# Editing a nanobody against a Streptomyces nucleic acid-binding protein

The target was a nucleic acid-binding protein from Streptomyces.

Target sequence: MATYDFPEDLRAAQLRLHQTWAEYEALGRTLPWSVEPSEGWTAPKVLYSDGEPRSLPPSPGYTDVQKVEVARLRRELLELSAVVSTHPYWETVEVGKRVDQRMALKHVHELDADADRAEAA

Starting nanobody, numbered sequentially along the chain: QVQLQESGGGLVQAGGSLRLSCAASGGTIRNLGIAWFRQAPGKAREFAAGIDARNGNTDYEDSVKGRFTISRDNAKNTMYLQMNSLKPEDTAVYYCAATEWHSGDLFLLFIDLGYWGKGTQVTVSS

Every structure and binding outcome below was predicted by computation, with no experimental measurement behind it.

## Design 1

F110L+I111L was predicted to bind much more tightly than the starting nanobody and became the baseline. Both edits lay in the binder's CDR3 loop. Like the isoleucine before it, L111 nestled against target W21, L77 and L78 and hydrogen-bonded through its backbone to target S81. Binder position 110 still grazed target L78 but no longer reached S81. The contacts changed too little to explain the gain, and neither edit could be credited alone.

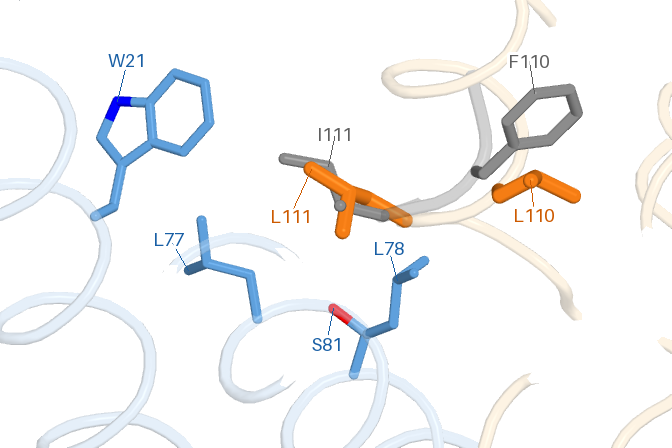
I111L+F110L, with old side chains in gray, new ones in orange, and target W21, L77, L78 and S81 in blue. Dashes in these pictures mark polar contacts in a single prediction; some don't hold up in repeat predictions, and the text doesn't count them.

## Design 2

F107I+L110T+L111S scored far below the baseline. In CDR3, F107 had rested against target Y24, R74, L77 and L78, sharing the two leucines with binder L111. The variant could not be placed reliably on the target. Removing an aromatic ring while making two leucines small and polar probably left too little to cover this largely hydrophobic patch.

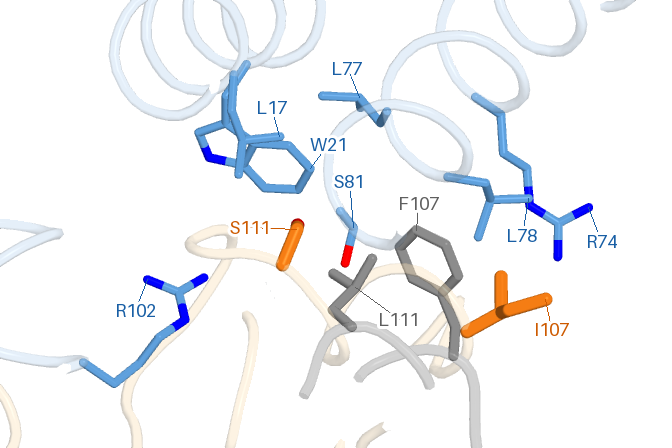
L111S+F107I beside target W21, R74, L77, L78 and S81.

## Design 3

With L110W+L111K, computed binding went down sharply. No dependable bound structure emerged, so the new contacts were unknown. Lysine would have brought a charge to where leucine had met target W21, L77 and L78, and burying a charge is costly. The bulky tryptophan at binder position 110 may also have interfered.

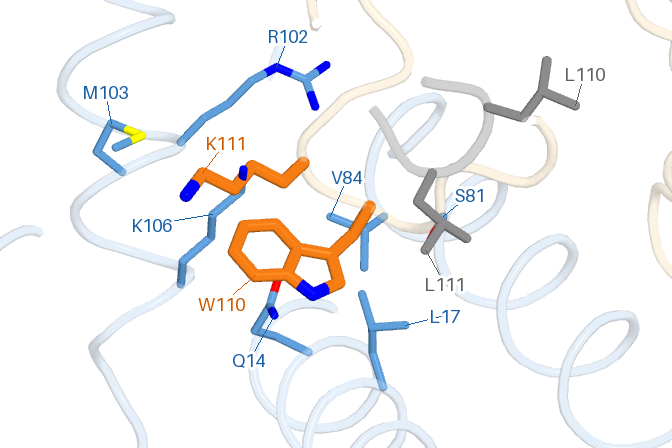
L111K+L110W overlaid on the baseline pose, with target L17, S81, V84 and R102.

## Design 4

F107N+L111F+L113V was strongly disfavored by the calculation, and its placement was uncertain. Asparagine offered little of the nonpolar surface that binder F107 had presented, while a rigid ring at 111 may have fitted poorly against target W21. In CDR3, L113 had made a backbone hydrogen bond to target S85, which valine could have disturbed by reshaping the loop.

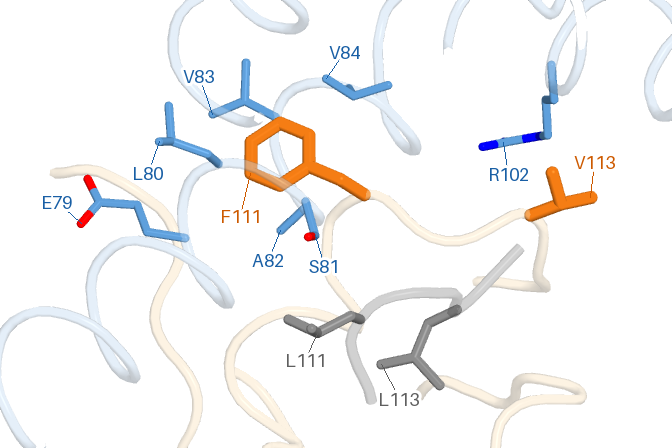
L111F+L113V superimposed on the baseline pose, near target S81, A82 and V84.

## Design 5

F107I+L110F+L113I was predicted to bind much more weakly than the baseline. Binder I107 kept contact with target R74 and L78 but lost Y24 and L77, suggesting that isoleucine could not span the patch as the ring had. Binder I113 lost the backbone hydrogen bond to target S85.

The restored F110 gained a backbone hydrogen bond to target S81, and binder D59 formed a salt bridge with target R74. These polar gains apparently did not make up for the losses.

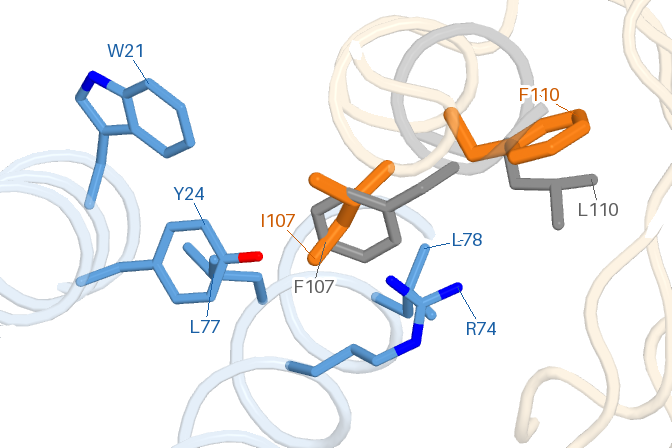
F107I+L110F with target W21, Y24, R74, L77 and L78.

## Design 6

Computed binding fell steeply with F107Y+L111N, and the complex could not be modelled with confidence. Tyrosine kept the ring at binder position 107 but added a hydroxyl, while asparagine put an amide where leucine had met target W21, L77 and L78. Both groups may have had to shed water without finding a hydrogen-bond partner in return.

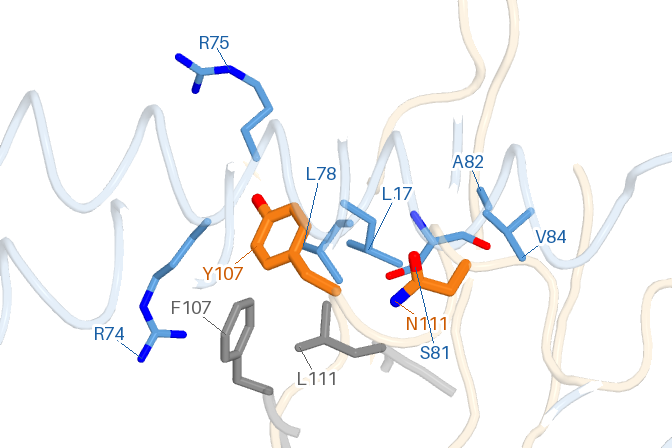
L111N+F107Y laid over the baseline pose, with target R74, R75, L78 and S81.

## Design 7

The calculation heavily disfavored F107R+L108V+L111F and gave no trustworthy arrangement of the two chains. In the baseline, CDR3 residues L108 and L111 had both leaned on target W21. Shrinking one and enlarging the other, while placing a charge at 107 near target R74, plausibly spoiled both shape and charge matching.

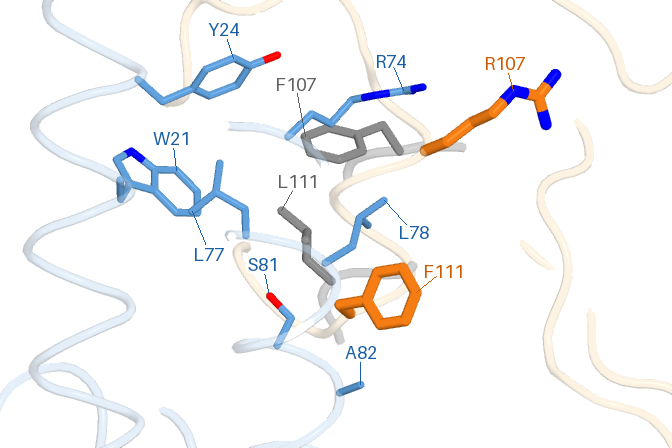
L111F+F107R alongside target W21, Y24, R74, L77 and L78.

## Design 8

L108K+L109I+G114E scored above the baseline, and all three CDR3 edits were carried forward. K108 still lay against target W21, as lysine's long hydrocarbon stem allows. Binder position 109 had no lasting target contact before or after, and E114 gave up glycine's faint contact with target R102.

The unedited binder L110 now settled more fully against target L78. A subtle shift of the loop may have helped, though the responsible edit could not be identified.

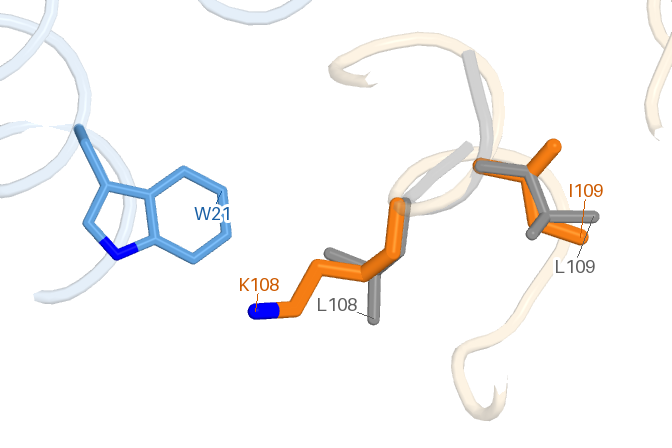
L108K+L109I shown with target W21.

## Design 9

F107L+K108G+L110I+L113I sent computed binding far below the new baseline, leaving no reliable picture of the interface. Leucine kept binder position 107 hydrophobic but lacked the flat face that had met target Y24, R74, L77 and L78. Glycine at 108 removed the side chain next to target W21 and may have loosened the loop. The two isoleucines could also have contributed.

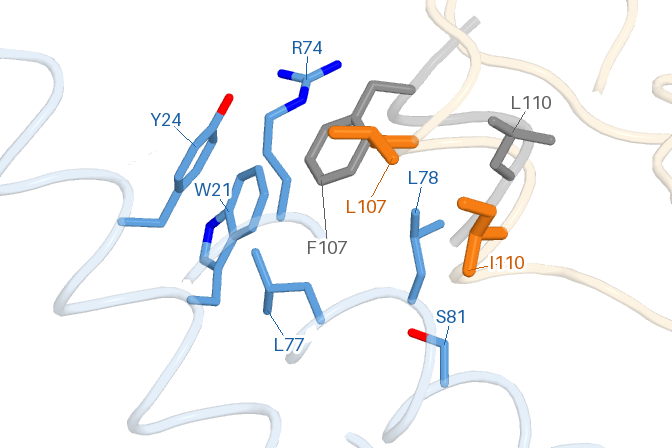
F107L+L110I mapped onto the baseline pose, with target Y24, R74, L77 and L78.

## Design 10

D59A+F107Y+L111Y+L113E was predicted to bind far more weakly. Its position on the target remained unresolved. D59, in CDR2, had only brushed target R74, so the CDR3 edits seemed the likelier cause. They brought two hydroxyls and extra bulk to the hydrophobic patch, and made binder position 113 charged.

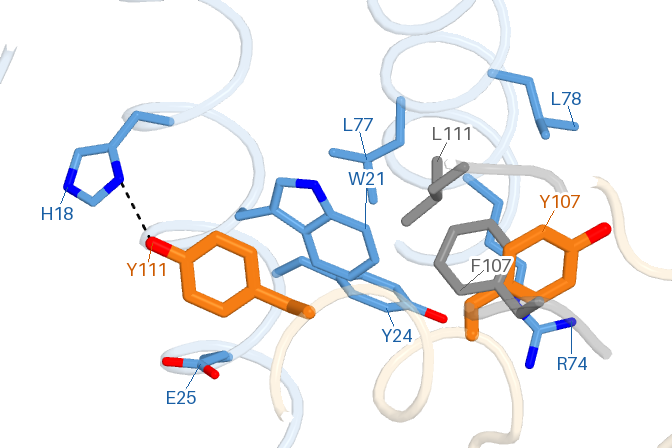
F107Y+L111Y near target W21, Y24, R74, L77 and L78.

## Design 11

F107Y+L110Y+L111P+L113E scored far below the baseline and yielded no credible bound model. Binder F107, L110 and L111 had all pressed against target L78, and all were replaced at once. Proline also restricts the backbone and lacks an amide hydrogen, so it may have bent CDR3 away from a suitable shape.

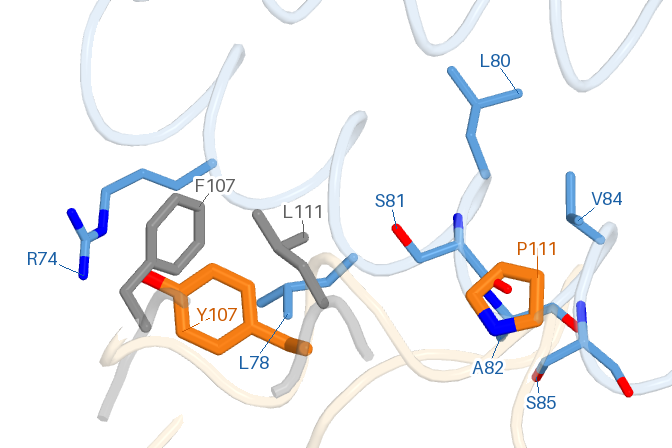
F107Y+L111P overlaid on the baseline pose, with target R74, L78, S81 and S85.

## Design 12

With D59E+L110I, computed binding went down. The longer glutamate in CDR2 turned a light contact with target R74 into a salt bridge, and binder I110 sat against target L78 as leucine had. These contacts did not explain the decline. An exposed salt bridge may have added little, or isoleucine's branching near the backbone may have suited the loop less well.

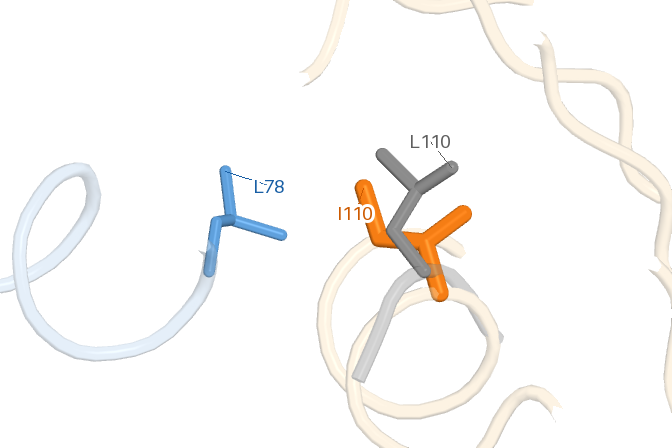
L110I next to target L78.

## Design 13

I34M+A53G+W101S+D112Q was favored by the calculation and became the baseline. Positions 34 in CDR1, 53 in CDR2 and 101 in CDR3 made no persistent target contact in either form. Binder Q112 lost the salt bridge that aspartate had made with target K106, and binder L110 eased away from target L78.

The contacts therefore offered no reason for the gain. An effect on loop shape was possible, and the salt bridge appeared dispensable in this combination.

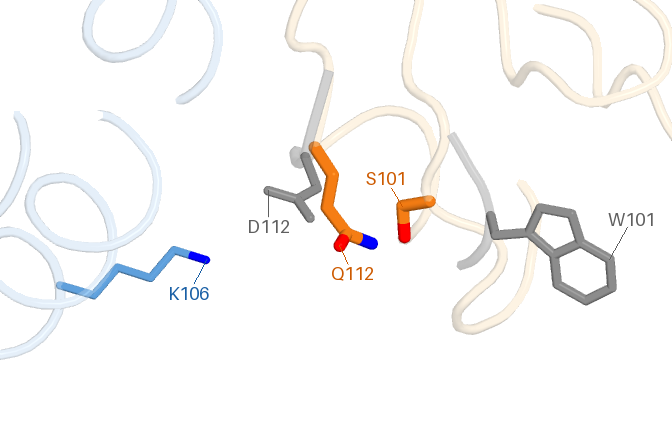
D112Q+W101S shown with target K106.

## Design 14

F107Y+L110Q+L113F+E114Q was strongly disfavored against the updated baseline, with no dependable placement. Binder L111 was retained, but that was not enough. The hydroxyl at 107 and the amide at 110 may have mismatched the surface around target L78, while a ring at 113 could have disrupted its backbone hydrogen bond to target S85.

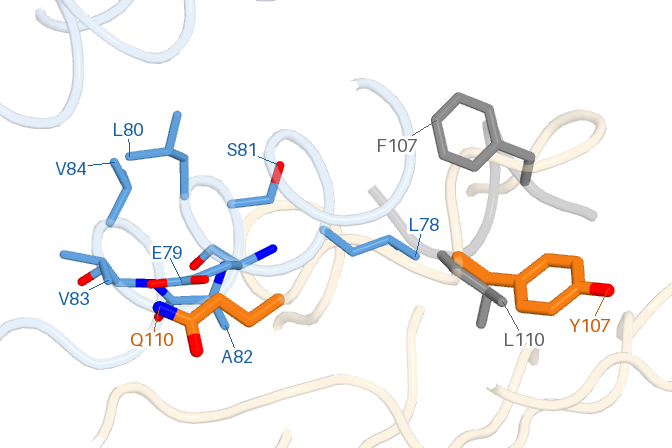
F107Y+L110Q superimposed on the baseline pose, near target L78, E79, S81 and A82.

## Design 15

N31R+H102D+S103G+K108L left computed binding essentially unchanged, so the baseline was kept. Position 31 in CDR1 and positions 102 and 103 in CDR3 had no sustained target contact before or after. Binder K108 had by now only skimmed target W21, and leucine restored closer packing there. Either that contact mattered little or the other edits offset it.

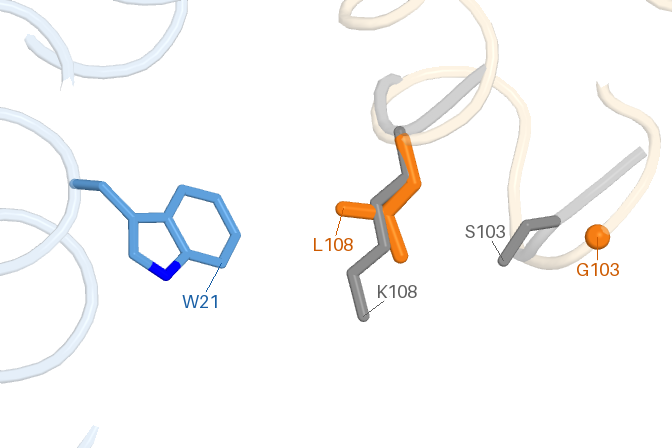
K108L+S103G with target W21.

## Design 16

For K108R+L110Y+L111F+L113Y, predicted binding was much weaker, and the new contacts could not be established. Three CDR3 leucines became aromatic, including the one seated against target W21, L77 and L78. As in the earlier designs containing L111F, the added bulk may have crowded a site that suited a smaller, aliphatic side chain.

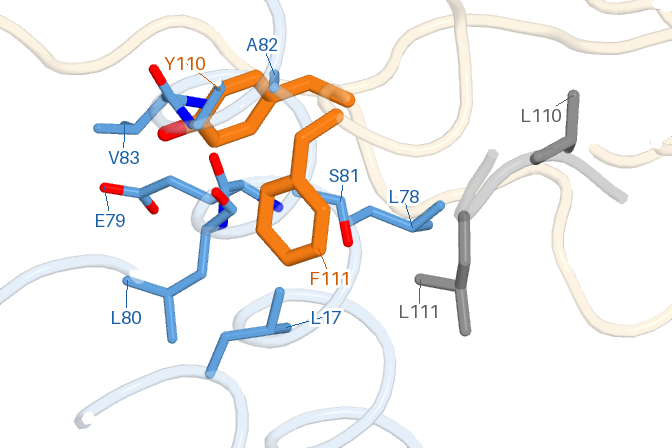
L111F+L110Y laid over the baseline pose, with target L17, L78, S81 and A82.

## Design 17

K108N+L110Q+L111N+E114K scored far below the baseline, and no convincing complex was obtained. Binder positions 108, 110 and 114 had made only glancing contacts, whereas L111 had been packed against target W21, L77 and L78. Making that residue polar was the most plausible cause, although it was not tested alone.

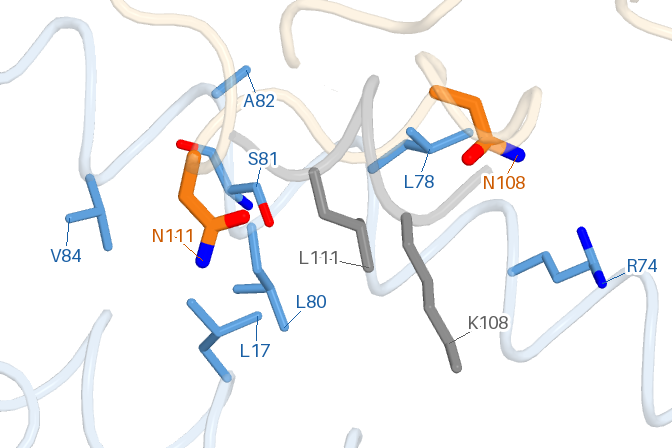
L111N+K108N mapped onto the baseline pose, with target L17, R74, L78 and S81.

## The final design

Design 13 was the best overall and was predicted to bind much more tightly than the start. It combined the edits of designs 1, 8 and 13: I34M+A53G+W101S+L108K+L109I+F110L+I111L+D112Q+G114E. Its interface was modelled with confidence.

Final sequence: QVQLQESGGGLVQAGGSLRLSCAASGGTIRNLGMAWFRQAPGKAREFAAGIDGRNGNTDYEDSVKGRFTISRDNAKNTMYLQMNSLKPEDTAVYYCAATESHSGDLFKILLQLEYWGKGTQVTVSS

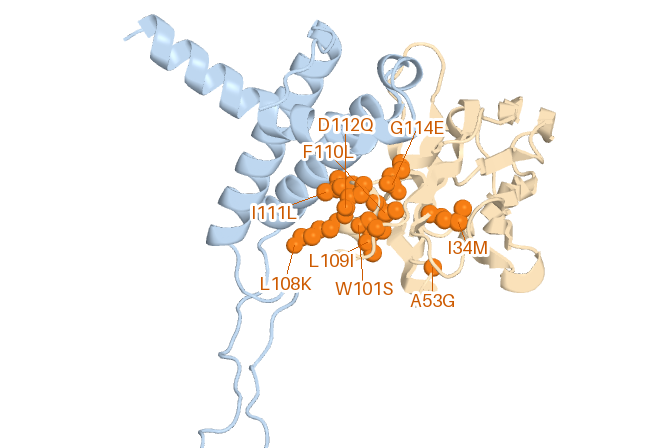
The whole final complex, with the target in pale blue, the binder in pale orange and side chains that differ from the start as orange spheres.

## What this target wants from a binder

The predictions favored well-fitted hydrophobic cover for the target's helical surface around L77 and L78. In CDR3, that meant phenylalanine at 107, which also reached target Y24 and R74, and leucine at 111, which also reached target W21. Every design that replaced F107 or L111 scored far lower, though each carried other edits too. The favored designs also held leucine at 110, beside target L78, and at 113, whose backbone hydrogen-bonded to target S85 in the final model. Binder position 108 accommodated either lysine or leucine.

The nanobody's framework supplied the rest of the interface. Its F37 met target L78 and A82, its F47 met target L78, and its W116 lay against target A82 and T86 while hydrogen-bonding to S85. Binder A44 and R45 rested on target E79 and T86, respectively, and binder E61 formed a salt bridge with target R75. These positions were never edited, so alternatives remained untested.

The calculation disfavored combinations that put polar, charged, aromatic or proline residues at binder position 111, or that swapped F107 even for tyrosine or leucine. New salt bridges to target R74 did not rescue the designs that made them, and the one to target K106 could be given up. Predicted gains came from combinations that preserved F107 and an aliphatic side chain at 111 while adjusting the surrounding loops.